The target is a bacterial DUF86 domain-containing protein, and the sequence shown may be just one domain of it. The site is a mostly helical surface that mixes alanines with charged side chains and runs out to the C-terminus.

Target sequence: MVRPEVLQRRLEQLAFYLEVLERLRRYDEATFLADPEHYGSAERFLQLAIEALNDMGGHVVADLQLGRVQWARDIPRLLREKGYLDPHLESIWLQMIGFRNILVHDYLDLDRRVVYRVLQEHLDDLRALAAVFARFLE

The binder is a nanobody with three binding loops, CDR1, CDR2 and CDR3. Residues are numbered sequentially along each chain, not by an antibody scheme.

Starting binder: QVQLVESGGGLVQAGGSLRLSCAASRSVLMLYAIGWYRQAPGKQRELVADISRAGSTNYADSVKGRFTIARDNAKNTAYLQMNSLKPEDTAVYYCNAGINSSTTIELWGQGTQVTVSS

Predicted starting complex, target first:
């Protein structure tokens, strides 16, 4: 049985991360890339947002016993296979997992222009993924 | 599921004011851009006002300067303040919430009647 209070807390955390990210969009690219406080904040909060999504998904998969999770990419697949996630949102989530892996494992070689692009173009993708969990709040 | 519930409609004299509220049944409204639409008898539903997650607003020409849209994410509620009402503002007003990713996600309320008498 899904525990709605756990998901609600994670959704509130994610909403805070997105609020910070939304404010960071006000900087043009040159200003963003020039200031570690801008790109460092964006990188950290994007990582935390994606991790919050993965955590919520893992919680749902475990509580509904949808299958074994060995890798983060298993979570979108299991949710899609069991009818909780459409294929478009699965693809978006897999791309975000890949992006998060770059932030964590390739940080020193990270192209911050990609971070800027994600910040400017893909926050609604994170919101659409977060909205998947609203159905479990009952 | 997530439901939007409008309130604050009613009968008002021309020149009067009403404040419509839109509350979400779950604390997720902060994920959505919010809009108000209206539909008068025999007419198509039209956009009245919208507000982005960051607070940027847009208004139909017919209501500019008279209506104000606002959101309070902490209270999980959006508002439409309607001033200087005219009989032509008579309609059912609908709250809409949306996320415009590669797949559009929309929520609609059931509507609240606003009637402006001359």
């Amino acid at each position: 049985m899904v525990r709605p209070e756990v998901l609600q807390r994670r959704l509130e955390q994610l909403a805070f991360y997105l609020e910070v990210l939304e404010r960071l969009r006000r900087y043009d690219e040159a200003t963003f890339l020039a200031d570690p406080e801008h790109y460092g904040s964006a990188e950290r909060f994007l990582q935390l947002a994606i991790e919050a999504l993965n955590d919520m998904g893992g919680h749902v998969v475990a509580d509904l016993q949808l299958g074994r999770v060995q890798w983060a990419r298993d979570i979108p697949r299991l949710l899609r296979e069991k009818g909780y996630l459409d294929p478009h949102l699965e693809s978006i989530w897999l791309q975000m997992i890949g992006f998060r892996n770059i932030l964590v494992h390739d940080y020193l070689d990270l192209d911050r222009r990609v971070v800027y692009r994600v910040l400017q173009e893909h926050l609604d993708d994170l919101r659409a993924l977060a909205a998947v969990f609203a159905r479990f709040l009952e | 599921q997530v439901q939007l519930v409008e309130s604050g409609g009613g009968l008002v004299q021309a020149g009067g004011s009403l404040r419509l509220s839109c509350a979400a049944s779950r604390s997720v409204l902060m994920l959505y851009a919010i809009g108000w639409y209206r539909q008068a008898p025999g007419k198509q539903r039209e956009l009245v006002a919208d507000i982005s997650r960051a607070g940027s607003t847009n208004y139909a020409d017919s209501v500019k300067g008279r209506f104000t849209i606002a959101r309070d994410n902490a209270k999980n509620t959006a508002y439409l303040q309607m001033n200087s009402l005219k009989p032509e503002d008579t309609a059912v007003y609908y709250c809409n919430a949306g996320i415009n990713s590669s797949t559009t996600i929309e929520l609609w309320g059931q509507g609240t009647q606003v009637t402006v008498s001359s």

All structures and binding effects here are computed rather than measured, so they may be mistaken. Each mutant is made from the running best and compared with it.

## Mutant 1: Arg26→Lys

Q: The binder's Arg26, in CDR1, rests against the target's last residues, Leu137 and Glu138, and forms a salt bridge with Glu138. What does Arg26→Lys do?

A: It is predicted to boost binding greatly, and the mutant becomes the running best. Lys26 gives up the salt bridge but stays against Leu137 and hydrogen-bonds to its backbone. In CDR3, the backbone of Asn100 gains a hydrogen bond to the target's Asp124, and Ser102 gains one to the target's His88. The benefit may therefore come partly from the whole binder settling differently.

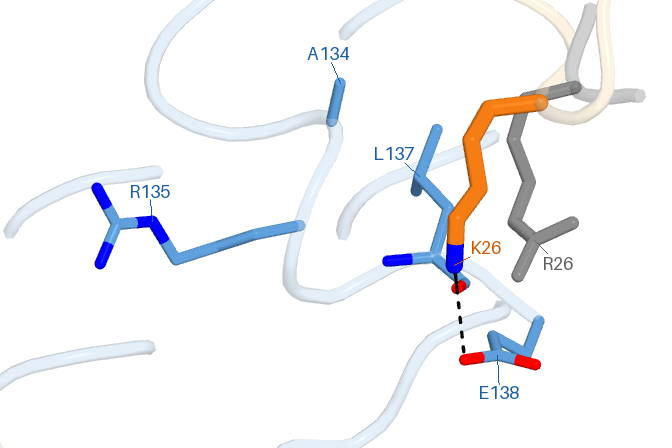
Arg26→Lys near the target's Leu137 and Glu138, with the old side chain in gray, the new one in orange and target residues in blue. Each close-up shows one of several predicted models, with close polar atoms joined by dashes; the text goes by what most predictions agree on, which may be fewer bonds.

## Mutant 2: Leu31→Ala

Q: Leu31, in the binder's CDR1, lies on the target's Arg127, Ala130 and Ala131. How does Leu31→Ala fare?

A: Predicted binding is sharply diminished, and Leu31 stays. The mutant has no reliable docked position, so no new contacts can be described. Alanines on a helix leave a low, nonpolar patch, and covering it probably takes a side chain with leucine's reach.

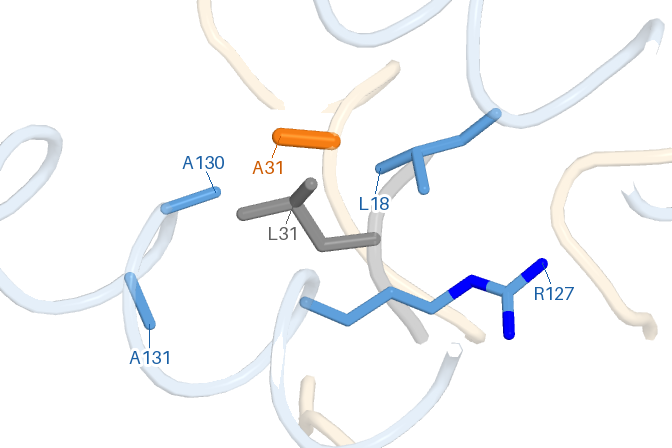
Leu31→Ala with the target's Arg127, Ala130 and Ala131.

## Mutant 3: Ser101→Arg

Q: The binder's Ser101, in CDR3, sits against the target's Asp124 and Asp125. What follows from Ser101→Arg?

A: The mutation is predicted to diminish binding and is dropped. Arg101 touches both aspartates and reaches the target's Glu121, hydrogen-bonding to its backbone. Despite all these acidic neighbours it forms no salt bridge, which suggests that a long side chain is poorly placed here even with a complementary charge.

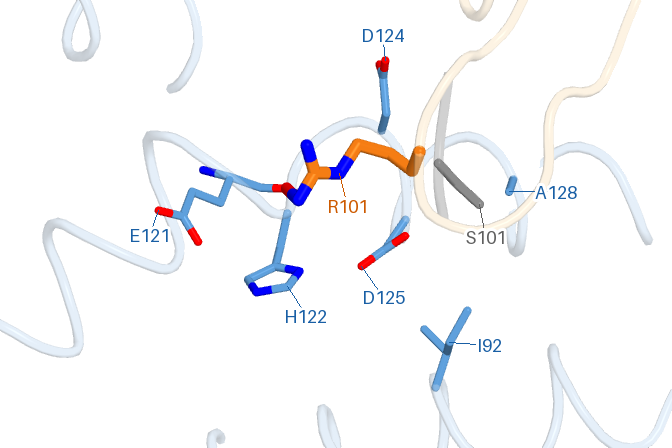
Ser101→Arg with the target's Glu121, Asp124 and Asp125.

## Mutant 4: Leu31→Gly

Q: What happens when Leu31→Gly removes the binder side chain that covers the target's Arg127, Ala130 and Ala131?

A: The change is predicted to diminish binding severely, so leucine is retained. No convincing complex emerges. Glycine probably leaves the nonpolar patch bare, as alanine would, and may also loosen the loop.

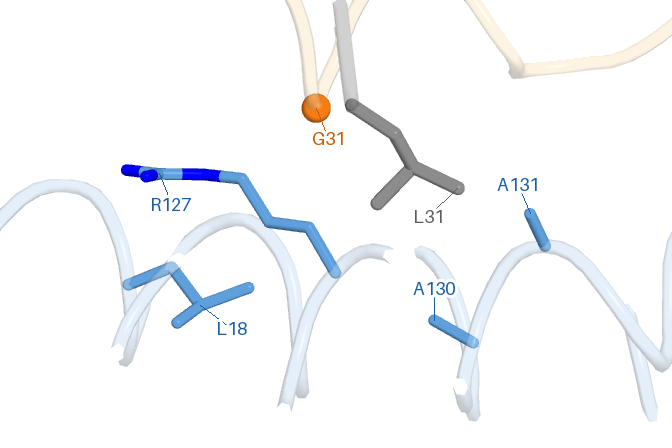
Leu31→Gly laid onto the earlier design's pose, with the target's Arg127, Ala130 and Ala131.

## Mutant 5: Ser27→Arg

Q: Ser27, in the binder's CDR1, hydrogen-bonds through its backbone to the target's Gln8. What is the effect of Ser27→Arg?

A: It is predicted to boost binding, and Arg27 joins Lys26 in the running best. The backbone bond to Gln8 persists and no new contact appears, so the contacts do not explain the gain. Longer-range attraction to the target's nearby Glu12 is one possibility.

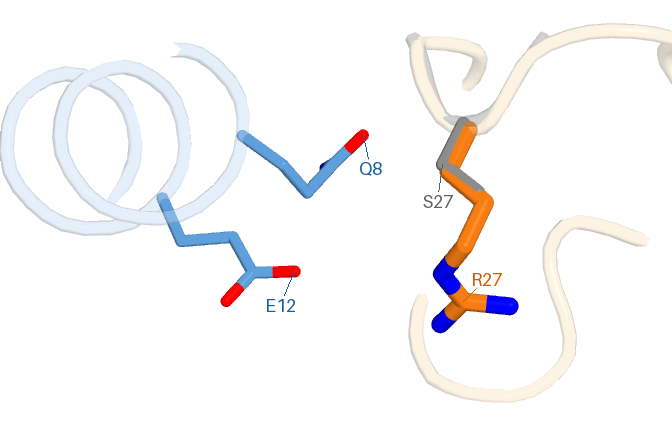
Ser27→Arg with the target's Gln8 and Glu12.

## Mutant 6: Ser102→Arg

Q: The binder's Ser102, in CDR3, hydrogen-bonds to the target's His88. Where does Ser102→Arg lead?

A: Predicted binding is about the same, and serine stays. Arg102 leaves His88, lies against the target's Ile92 and hydrogen-bonds to its Gln95. One set of contacts seems to substitute for the other.

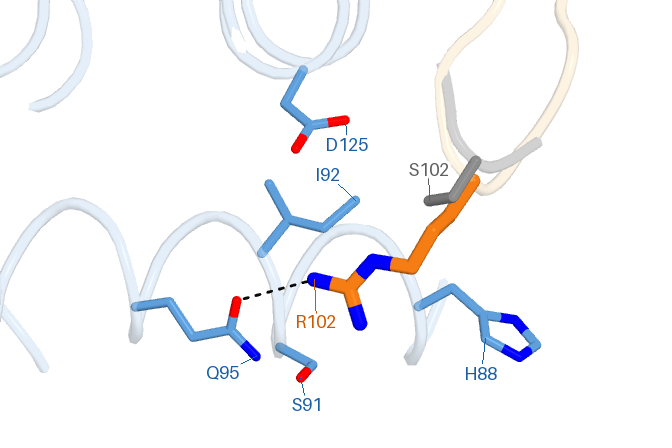
Ser102→Arg with the target's His88, Ile92 and Gln95.

## Mutant 7: Ile99→Tyr

Q: Ile99, in the binder's CDR3, nestles against the target's Asp124, Arg127 and Ala128. What comes of Ile99→Tyr?

A: This mutant is predicted to diminish binding greatly and is set aside. It cannot be placed on the target with confidence. The three target residues lie on neighbouring helical turns, and the space over them may suit a compact hydrocarbon side chain better than a long ring with a polar tip.

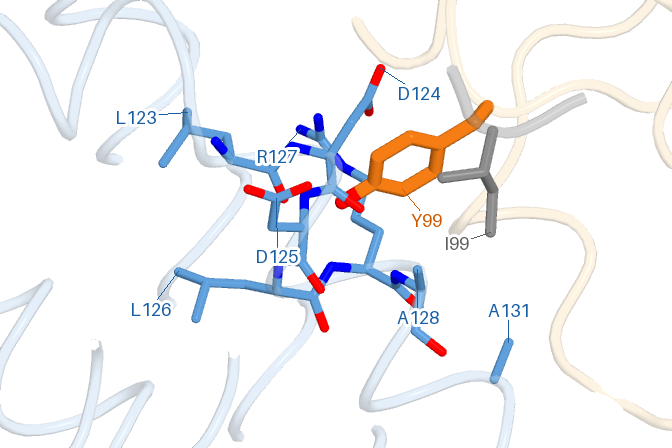
Ile99→Tyr laid onto the earlier design's pose, with the target's Asp124, Arg127 and Ala128.

## Mutant 8: Ser101→Met

Q: In the running best, the binder's Ser101 hydrogen-bonds to the target's Asp125. How does Ser101→Met compare?

A: Binding is predicted to diminish, so Ser101 remains. Met101 makes nonpolar contact with the target's Leu89 and Ala128, but the bond to Asp125 is gone. Since arginine also falls short, a small polar residue appears to fit beside the aspartates better than a long one, charged or not.

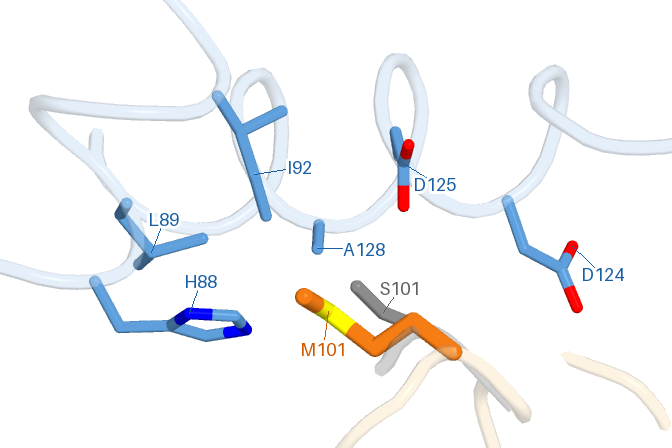
Ser101→Met with the target's Leu89, Asp125 and Ala128.

## Mutant 9: Tyr32→Trp

Q: Tyr32, in the binder's CDR1, only grazes the target's Ala131. What does Tyr32→Trp bring?

A: Predicted binding is greatly diminished, and tyrosine is kept. The mutant finds no dependable binding position. So light a contact does not explain so large a loss. Tyr32 may help shape the binder's own loops in a way the bulkier tryptophan cannot.

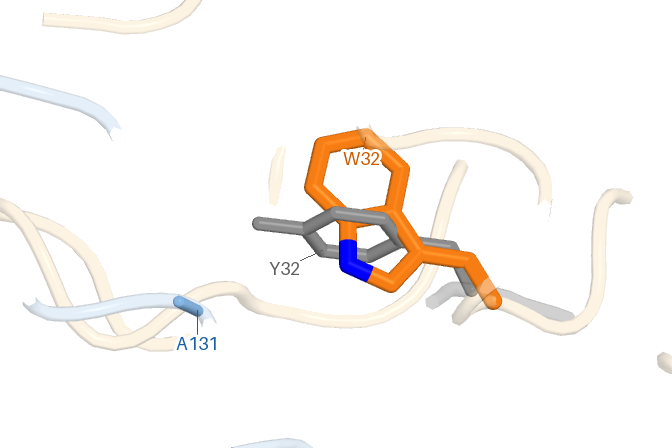
Tyr32→Trp laid onto the earlier design's pose, with the target's Ala131.

## Mutant 10: Ile99→Glu

Q: The binder's Ile99 contacts Asp124, Arg127 and Ala128 on the target. How does Ile99→Glu turn out?

A: It is predicted to diminish binding steeply, and Ile99 stays. The bound arrangement is too uncertain to read. Glutamate could in principle pair with Arg127, but it would also approach Asp124 and put a charge over Ala128. Together with the tyrosine result, this points to a need for close nonpolar packing.

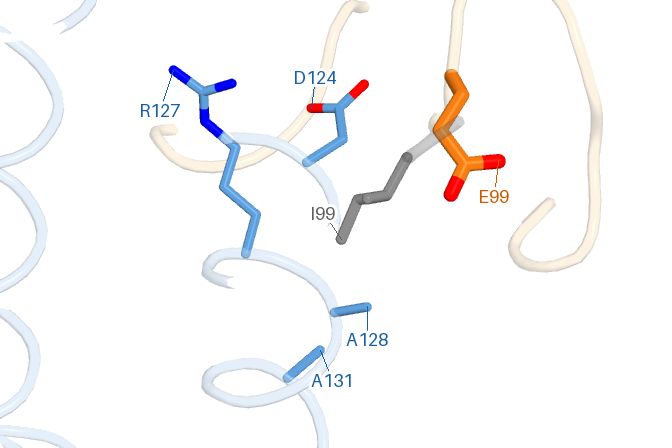
Ile99→Glu laid onto the earlier design's pose, with the target's Asp124, Arg127 and Ala128.

## Mutant 11: Lys26→Arg

Q: The binder's Lys26 now touches the target's Leu137 and Glu138 and hydrogen-bonds to the backbone of Leu137. With Arg27 next door, what does Lys26→Arg do?

A: The reversal is predicted to diminish binding, so lysine keeps its place. Arg26 preserves both the packing and the hydrogen bond at Leu137 but loses touch with Glu138. That loss cannot be the whole story, since lysine was also preferred when only arginine reached Glu138. Its slimmer tip may simply fit the chain end better.

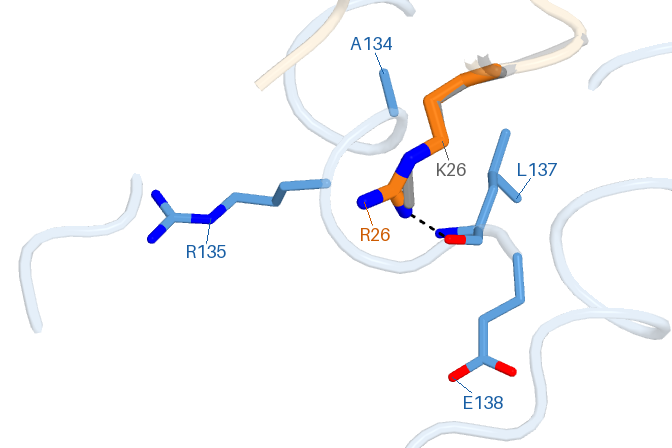
Lys26→Arg with the target's Leu137 and Glu138.

## Mutant 12: Ala54→Ile

Q: Ala54, in the binder's CDR2, just brushes the target's Glu22. What results from Ala54→Ile?

A: The mutation is predicted to boost binding and is carried into the running best. Ile54 lies against the target's Glu19, Glu22 and Arg23. Charged side chains have hydrocarbon stems, and isoleucine probably covers some of that surface, which alanine is too short to reach.

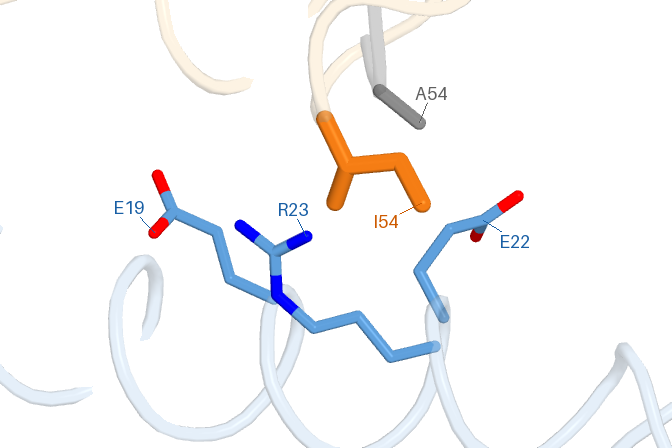
Ala54→Ile with the target's Glu19, Glu22 and Arg23.

## Mutant 13: Ser102→Arg

Q: With Ile54 in place, the binder's Ser102 still hydrogen-bonds to the target's His88. How does Ser102→Arg fare in this setting?

A: Again, predicted binding is essentially unchanged, and the running best keeps serine. Arg102 rests on the target's Ile92, this time without bonding to Gln95. The link to His88 appears to be replaceable.

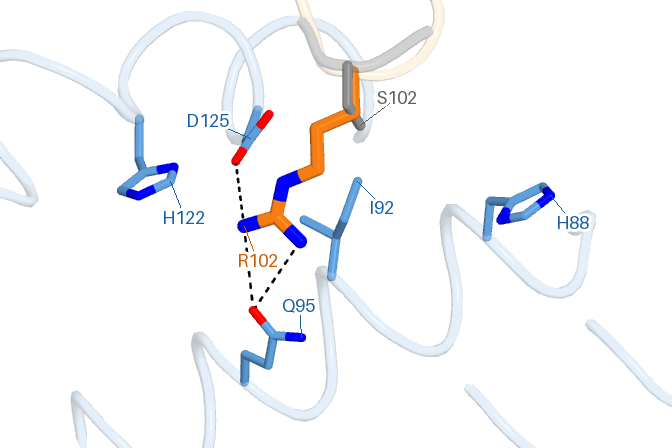
Ser102→Arg with the target's His88, Ile92 and Gln95.

## Mutant 14: Arg53→His

Q: Arg53, in the binder's CDR2, forms a salt bridge with the target's Asp124 while pressing against the like-charged Arg127. What is the effect of Arg53→His?

A: The prediction stays about level, and Arg53 is retained. His53 loses the salt bridge but keeps contact with Arg127 and hydrogen-bonds to it. Giving up an attraction while relieving a repulsion plausibly makes an even trade.

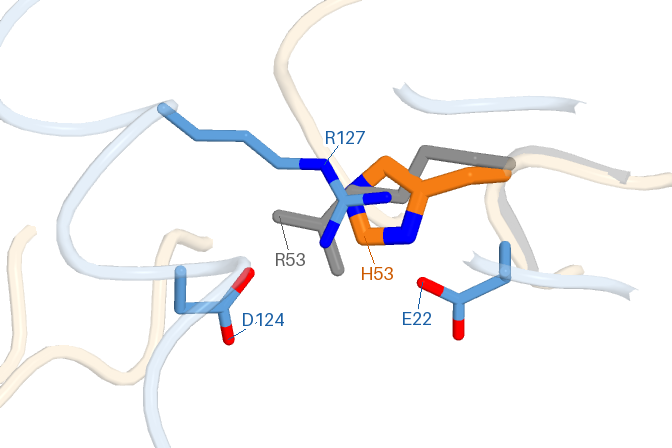
Arg53→His with the target's Asp124 and Arg127.

## Mutant 15: Leu31→Gln

Q: The binder's Leu31 currently covers the target's Ala130 and Ala131. What happens with Leu31→Gln?

A: Glutamine is predicted to diminish binding greatly and is not adopted. No trustworthy complex is obtained. Glutamine is close to leucine in size, but alanine side chains offer its amide no hydrogen-bond partner. Alongside the alanine and glycine results, this suggests that the position needs both bulk and hydrophobicity.

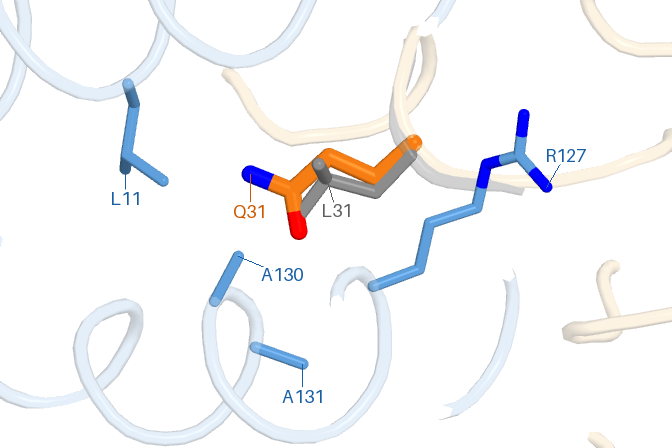
Leu31→Gln laid onto the earlier design's pose, with the target's Ala130 and Ala131.

## Mutant 16: Ser101→Arg

Q: The binder's Ser101 lies against the target's Asp124 and Asp125. What does Ser101→Arg do now that the binder carries Arg27 and Ile54?

A: Once more it is predicted to diminish binding, and serine stays. Arg101 only skims the aspartates, and the neighbouring Ser102 loses its hydrogen bond to the target's His88. The long side chain probably nudges this part of CDR3 out of its close fit.

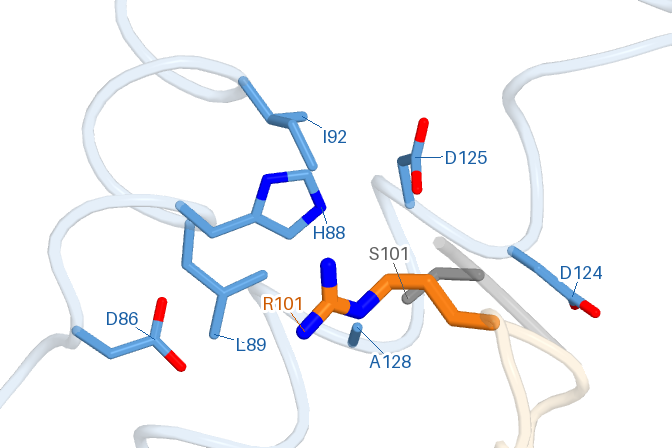
Ser101→Arg with the target's His88, Asp124 and Asp125.

## What this target wants from a binder

The best design overall is mutant 12, which carries Arg26→Lys, Ser27→Arg and Ala54→Ile. It is predicted to bind far better than the starting nanobody, with a confidently modelled interface.

Final binder: QVQLVESGGGLVQAGGSLRLSCAASKRVLMLYAIGWYRQAPGKQRELVADISRIGSTNYADSVKGRFTIARDNAKNTAYLQMNSLKPEDTAVYYCNAGINSSTTIELWGQGTQVTVSS

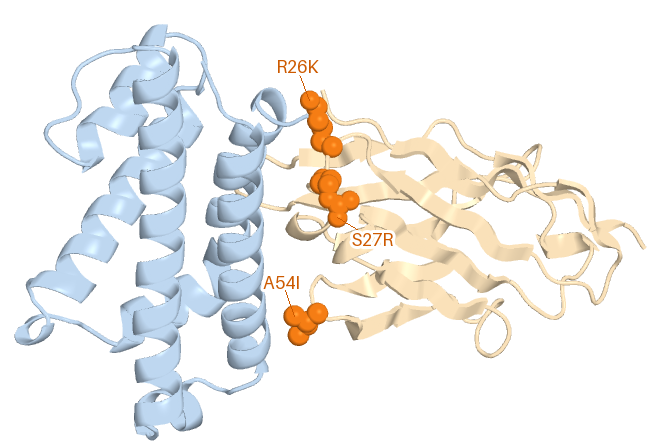
The whole final complex, with the target in pale blue, the binder in pale orange and the side chains that differ from the start as orange spheres.

The predictions favor a nonpolar core on the target's C-terminal helix, with the binder's Leu31 over Ala130 and Ala131 and its Ile99 against Asp124, Arg127 and Ala128. Both positions seem to need a medium-sized aliphatic side chain. The binder's Val28, Met30 and Ile105 add further packing, though none was varied.

Around that core, the predictions favor lysine over arginine at binder position 26, beside the target's Leu137, and arginine over serine at 27, near its Gln8. At 54 they favor isoleucine over alanine, against the target's Glu19, Glu22 and Arg23. Position 101 does best with the small, polar serine beside the target's aspartates. There is more freedom at 53, which accepts histidine, and at 102, which accepts arginine.

The predictions argue against shrinking Leu31 or making it polar, putting tyrosine or glutamate at 99, enlarging Tyr32 to tryptophan, and placing a long side chain at 101. On this charged surface, they tend to reward a close fit more than a simple pairing of opposite charges.